Editing a minibinder against ureidoglycolate lyase

The binder covers a surface of ureidoglycolate lyase, from an Alphaproteobacteria bacterium, where a loop near the start of the chain lies beside a strand and a short helix near the end. The surface mixes prolines and other nonpolar residues with acidic and polar ones.

Target sequence: MVSKLTPVPISPTSFMEFGSVLDRNLTKKIAINQSTTTRFHKMAVVKAFPSDAAIILSIFSGTNRGYPFEINMMERHPVGTQAFFPLSEEPWLVVVAPDAGDRPDEKRLQCFLAAGDQGVQYNCNVWHHPLLILANKQDFFIVDCDTDSNNLDEYFFDKPVAQIDVDPSYLAN

Starting minibinder, 63 residues: SKNERVRAAYRKYTIDRLIDTMVKAQVFYAEAADNGSPKLTALGAARYRNLLIVYEEKVANGE

The binder's first helix lies along the target's Asp167 to Asn173, its second covers Val8 to Ser11, and its third reaches Leu113, Asp117 and Tyr170. All structures and effects on binding here are computed by a model, not measured. Each trial edits the best design so far, called the template.

Trial 1 makes Y13W, Q26A and K39R, and predicted affinity turns out higher. In a binder loop, Trp13 rests on the target's Pro168, which tyrosine only grazed. On the third helix, Arg39 keeps lysine's contact with the target's Asp117, now as a salt bridge, and also reaches Ala115. Position 26 has no lasting contact either way. A broader ring and a better charge pairing could both help, but their shares are unknown. All three edits enter the template.

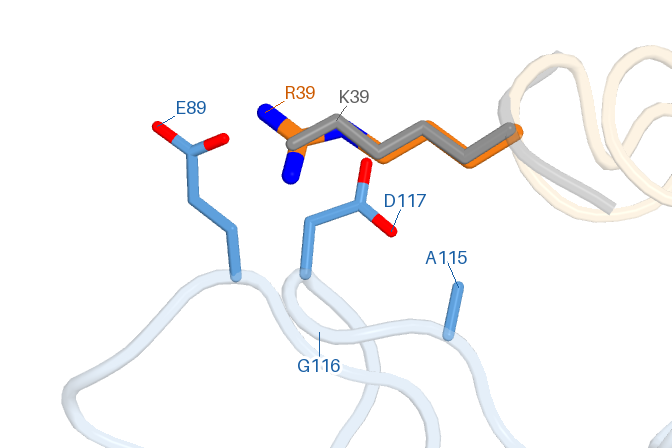
K39R beside the target's Glu89, Ala115 and Asp117, with the old side chain gray, the new one orange and target residues blue. The close-ups each come from a single predicted structure, whose polar contacts are dashed; some don't hold up in repeat predictions, and the text doesn't count them.

Trial 2 combines V6I, A32Q and R47F. The variant's computed affinity seems far lower than the template's, and the model cannot place it reliably. In the template, Val6 touches the target's Ser169, Ala32 sits on Pro9, and Arg47 pairs with Asp167. Larger side chains may crowd the first two sites, while phenylalanine brings a rigid ring to a polar patch. The template stays.

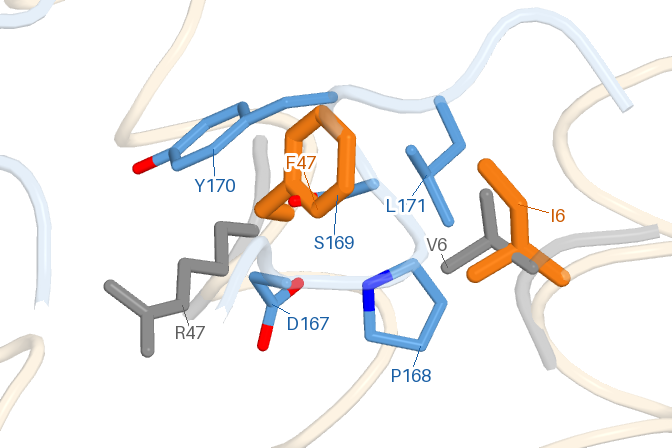
R47F and V6I, laid onto the template's pose, near the target's Asp167 to Leu171.

Given A9L, Y10K and L40F in trial 3, the model expects greatly diminished binding and finds no convincing arrangement. The binder's Ala9 had sat against the target's Pro168, Tyr10 had hydrogen-bonded to Asp167, and Leu40 had nestled among Pro9, Leu113 and Ala115. Overfilling snug sites or losing the tyrosine could each be responsible, and none of the edits is kept.

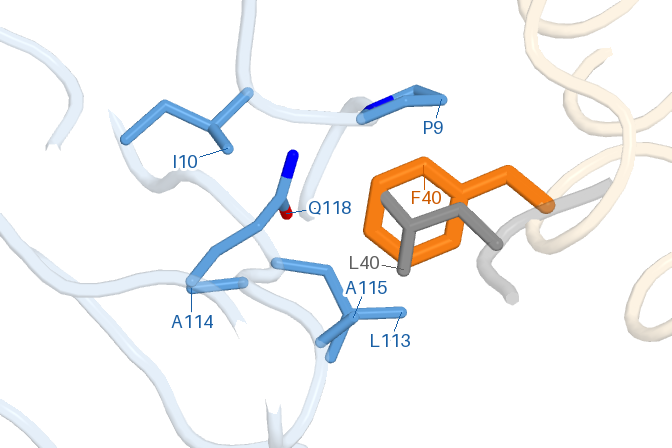
L40F among the target's Pro9, Leu113, Ala115 and Gln118.

Trial 4 makes E31Q alone, and predicted affinity comes out about unchanged. Glutamate and glutamine, on the second helix, both lean on the target's Pro9, suggesting that this contact needs no charge. The template keeps Glu31.

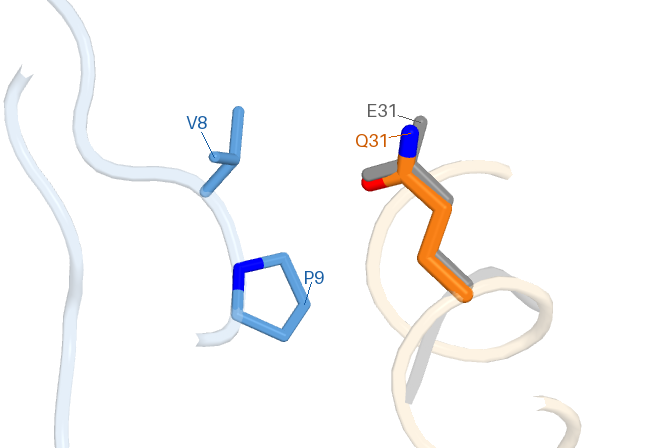
E31Q next to the target's Val8 and Pro9.

Trial 5 makes K12E, and the variant's modelled affinity appears higher than the template's. Neither side chain at this first-helix position holds a contact with the target, so the cause is unclear. Elsewhere, the binder's Arg5 gains a hydrogen bond to the backbone of the target's Pro168, Val6 settles on that proline, and Leu43 trades Pro91 for Leu113. The effect may be indirect. Glu12 joins the template.

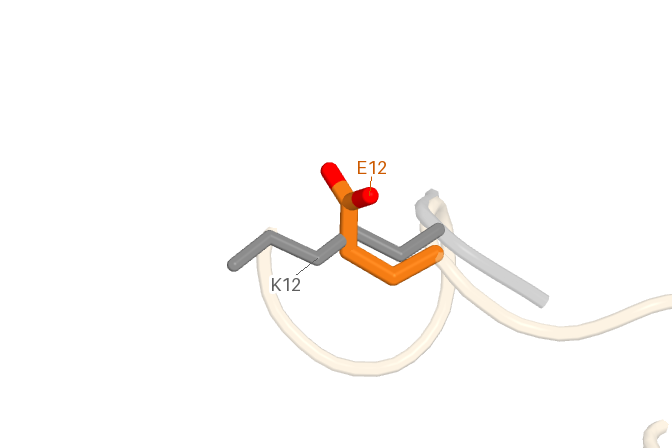
K12E, with no target residue close enough to be drawn.

With V6G and R47H in trial 6, the model expects weaker binding. Glycine gives up valine's fit against the target's Pro168 and Ser169, and may loosen the helix. His47 hydrogen-bonds to the target's Asp167 but falls short of Ser169 and Tyr170. The binder's Lys2 and Arg5 also lose hydrogen bonds to the target backbone. Both edits are dropped.

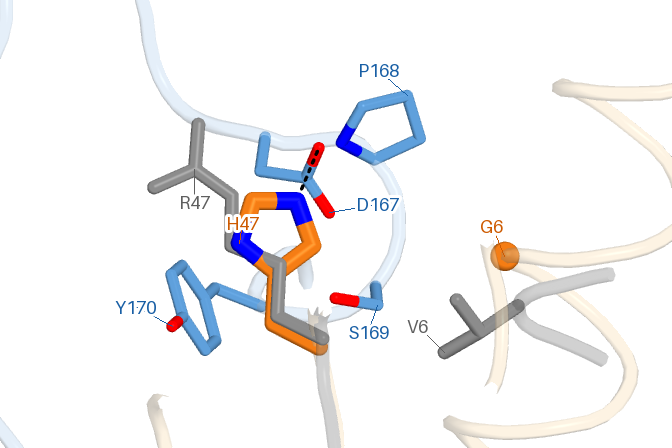
R47H and V6G beside the target's Asp167 to Tyr170.

Trial 7 pairs V6A with E31F, and computed affinity turns out lower. Ala6 still meets the target's Pro168 and Ser169, and Phe31 still meets Pro9. However, the binder's Lys2 and Arg5 again lose hydrogen bonds to the target backbone. Since this happens with both smaller residues at position 6, valine may help seat the first helix. The template is retained.

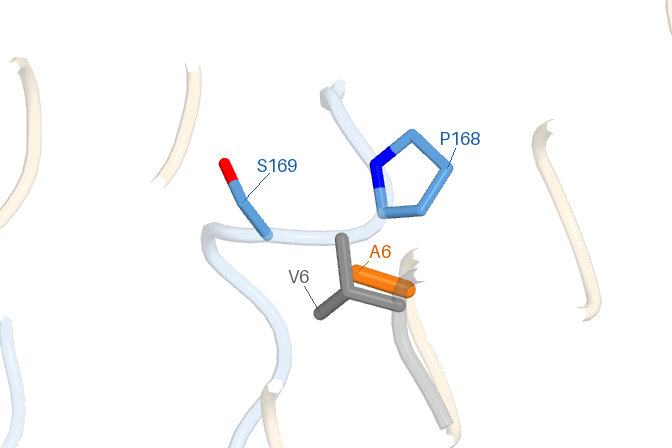
V6A against the target's Pro168 and Ser169.

Trial 8 brings F28R, A32H and R47E. Predicted affinity appears far below the template's, with no dependable placement of the binder. Phe28 had covered the target's nonpolar Val8, Pro9 and Leu113, a poor setting for arginine. Histidine adds bulk where Ala32 met the target's Pro9, and Glu47 would face the like charge of Asp167. Any of these could do harm, and all are discarded.

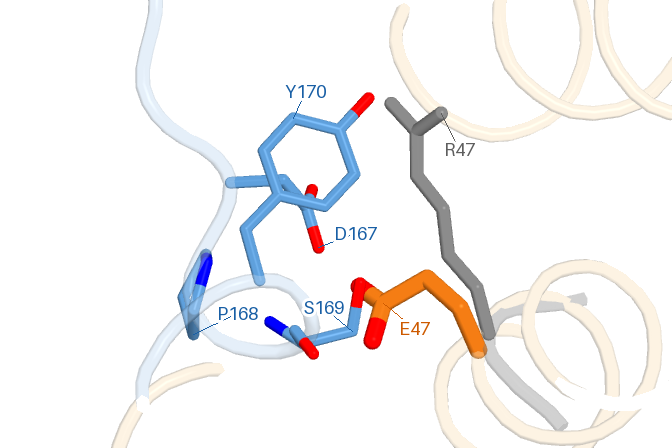
R47E, laid onto the template's pose, near the target's Asp167 to Tyr170.

Given K24R and R47Y in trial 9, expected binding is much diminished, and the binder sits differently. Lys24 had only brushed the target's Thr6 and Asp165, whereas Arg24 forms salt bridges with Glu89 and Asp117. Tyr47 leaves the target's Asp167 region for Pro91 and Leu113. These attractive contacts come with giving up the original fit, and the template stands.

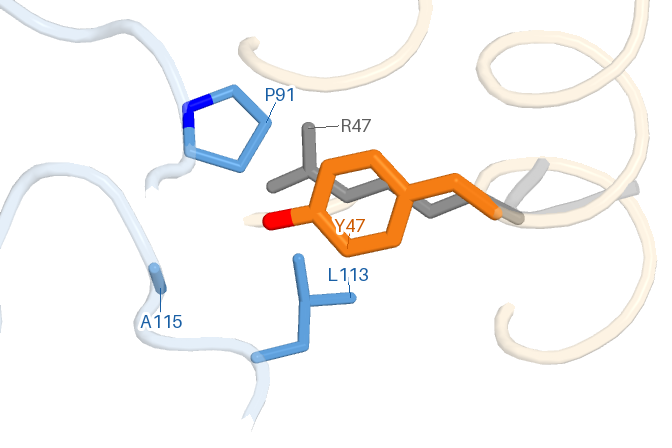
R47Y near the target's Pro91, Leu113 and Ala115, with the old binder laid onto the new pose.

Trial 10 makes N35Q, L43R and R47I, and modelled affinity turns out lower. The binder shifts to another pose in which none of the new side chains keeps hold of the target. Asn35 had touched the target's Ser11, Leu43 had covered Leu113 and Tyr170, and Arg47 had engaged Asp167. Charge at the greasy site of Leu43 is one plausible cause. Nothing is carried forward.

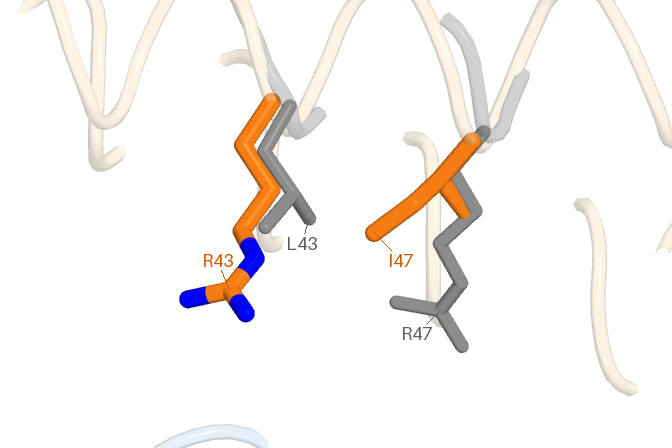
R47I and L43R, with the old binder laid onto the new pose and no target residue near enough to be drawn.

Trial 11 combines W13Y and R47M, and the variant's predicted affinity seems about the same as the template's. The restored Tyr13 only skims the target's Asp167 and Pro168. Met47 lies against the target's Asp167 and Ser169, without arginine's salt bridge or its hydrogen bond to Tyr170. That salt bridge therefore looks dispensable, perhaps because a slender, flexible chain fills the space adequately. The template does not change.

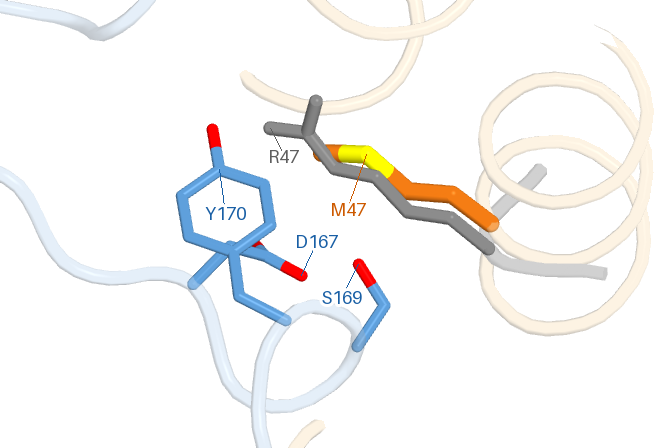
R47M beside the target's Asp167, Ser169 and Tyr170.

Given E31Q and R47M in trial 12, the model expects improved binding. Gln31 stays on the target's Pro9, and Met47 again lies along Asp167 and Ser169. The binder's Asn35 gains a hydrogen bond to the backbone of the target's Ile10, Lys2 gains one to Asn173, and Arg5 switches from Asn173 to Ala172. E31Q was neutral on an earlier template, and R47M was neutral alongside W13Y, so the gain may need both edits, or methionine with Trp13 present. Both enter the template.

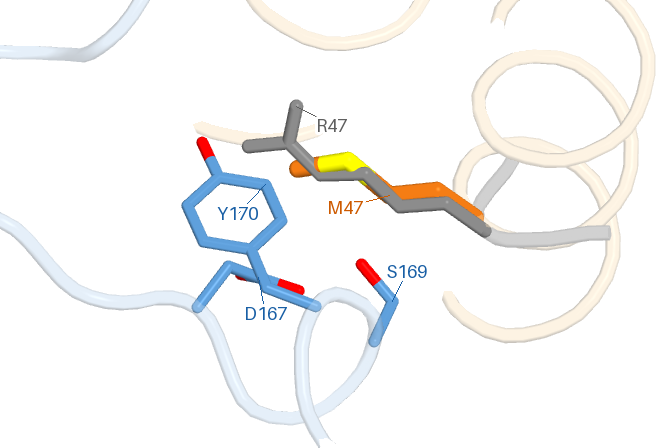
R47M near the target's Asp167, Ser169 and Tyr170.

Trial 13 makes R5I, Y10D and S37F. Computed affinity turns out far lower, and no trustworthy complex emerges. Isoleucine cannot supply Arg5's hydrogen bonds to the backbone of the target's Pro168, Leu171 and Ala172. Asp10 would put a negative charge by the target's Asp167, and Phe37 lacks the hydroxyl with which serine met Gln118. Their separate costs are unknown, and all are rejected.

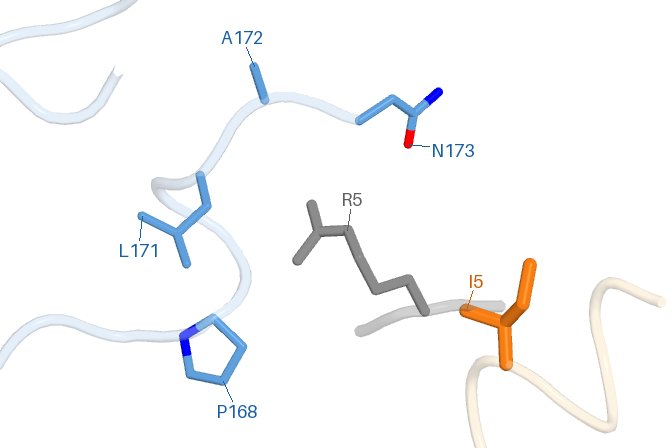
R5I, laid onto the template's pose, near the target's Pro168 and Leu171 to Asn173.

Trial 14 pairs V6L with S37A, and modelled affinity appears lower than the template's. Leu6 touches the target's Pro168 and Ser169 just as valine did, while Ala37, in the loop before the third helix, loses the hydrogen bond to the target's Gln118. That is the visible loss, though leucine may also fit less well. The template stays.

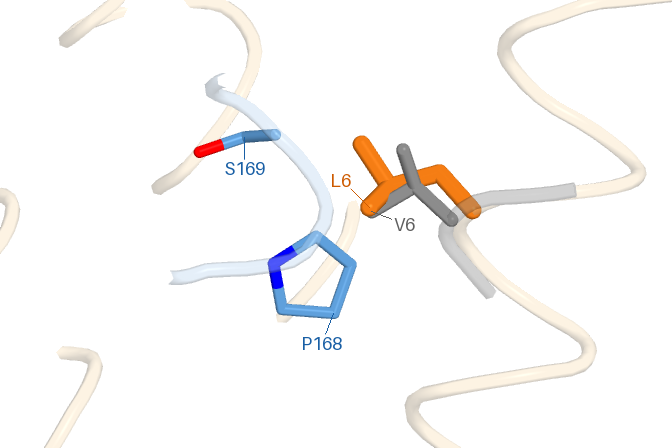
V6L against the target's Pro168 and Ser169.

With W13Y and R39E in trial 15, the model expects sharply diminished binding, in a different pose. Arg39 had formed salt bridges with the target's Glu89 and Asp117, whereas Glu39 ends up by Tyr67 and Val166. Tyr13 leaves the target's Pro168 and hydrogen-bonds to Gln118. Because W13Y was tolerated in trial 11, repulsion between Glu39 and the acidic patch is the likelier cause. Neither edit is kept.

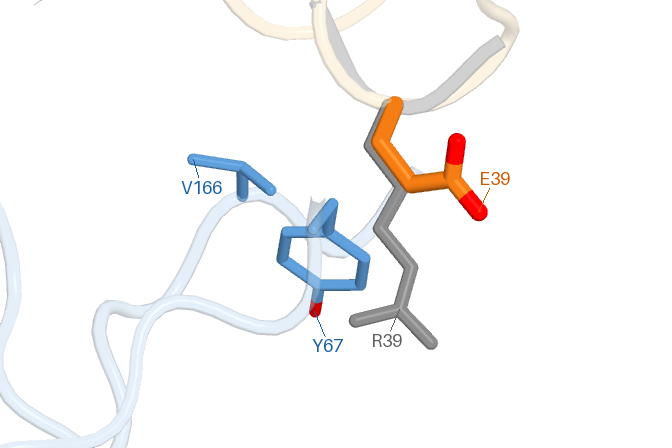
R39E near the target's Tyr67 and Val166, with the old binder laid onto the new pose.

Trial 16 makes Y10F alone, and predicted affinity turns out far lower. Without the hydroxyl, the ring loses its hydrogen bond to the target's Asp167 and moves from Asp167 and Pro168 to Ser169. The binder slides, and its Lys2 and Arg5 lose hydrogen bonds too. The hydroxyl seems to hold the first helix in register, and Tyr10 stays.

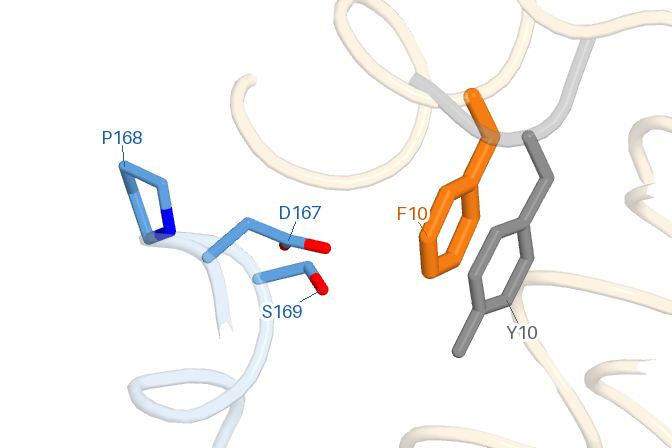
Y10F beside the target's Asp167, Pro168 and Ser169.

The best design is the template from trial 12, carrying K12E, Y13W, Q26A, E31Q, K39R and R47M. It is predicted to bind far better than the start, with a confidently modelled interface.

Final sequence: SKNERVRAAYREWTIDRLIDTMVKAAVFYAQAADNGSPRLTALGAAMYRNLLIVYEEKVANGE

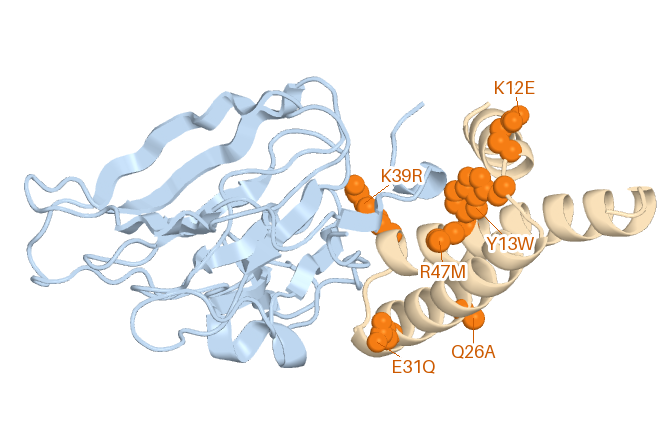
The final complex, with the target pale blue, the binder pale orange and side chains that differ from the start as orange spheres.

Against this target, the predictions most clearly favor tyrosine at binder position 10, with its hydroxyl on the target's Asp167, and glutamate over lysine at 12, for reasons the contacts leave open. The remaining preferences rest on combined edits. They favor arginine at 39 for the target's Glu89 and Asp117, arginine at 5 for the backbone around Leu171, and serine at 37 for Gln118. The binder's Val6, Ala9 and Trp13 suit the target's Pro168, while its Phe28, Ala32, Leu40 and Leu43 cover the nonpolar patch around Pro9 and Leu113. Position 47 does best with a long, flexible side chain, especially methionine with glutamine at 31. The predictions discourage acids facing the target's acids, charges on its nonpolar patch, extra bulk in snug sites, and rings or a branched chain at 47.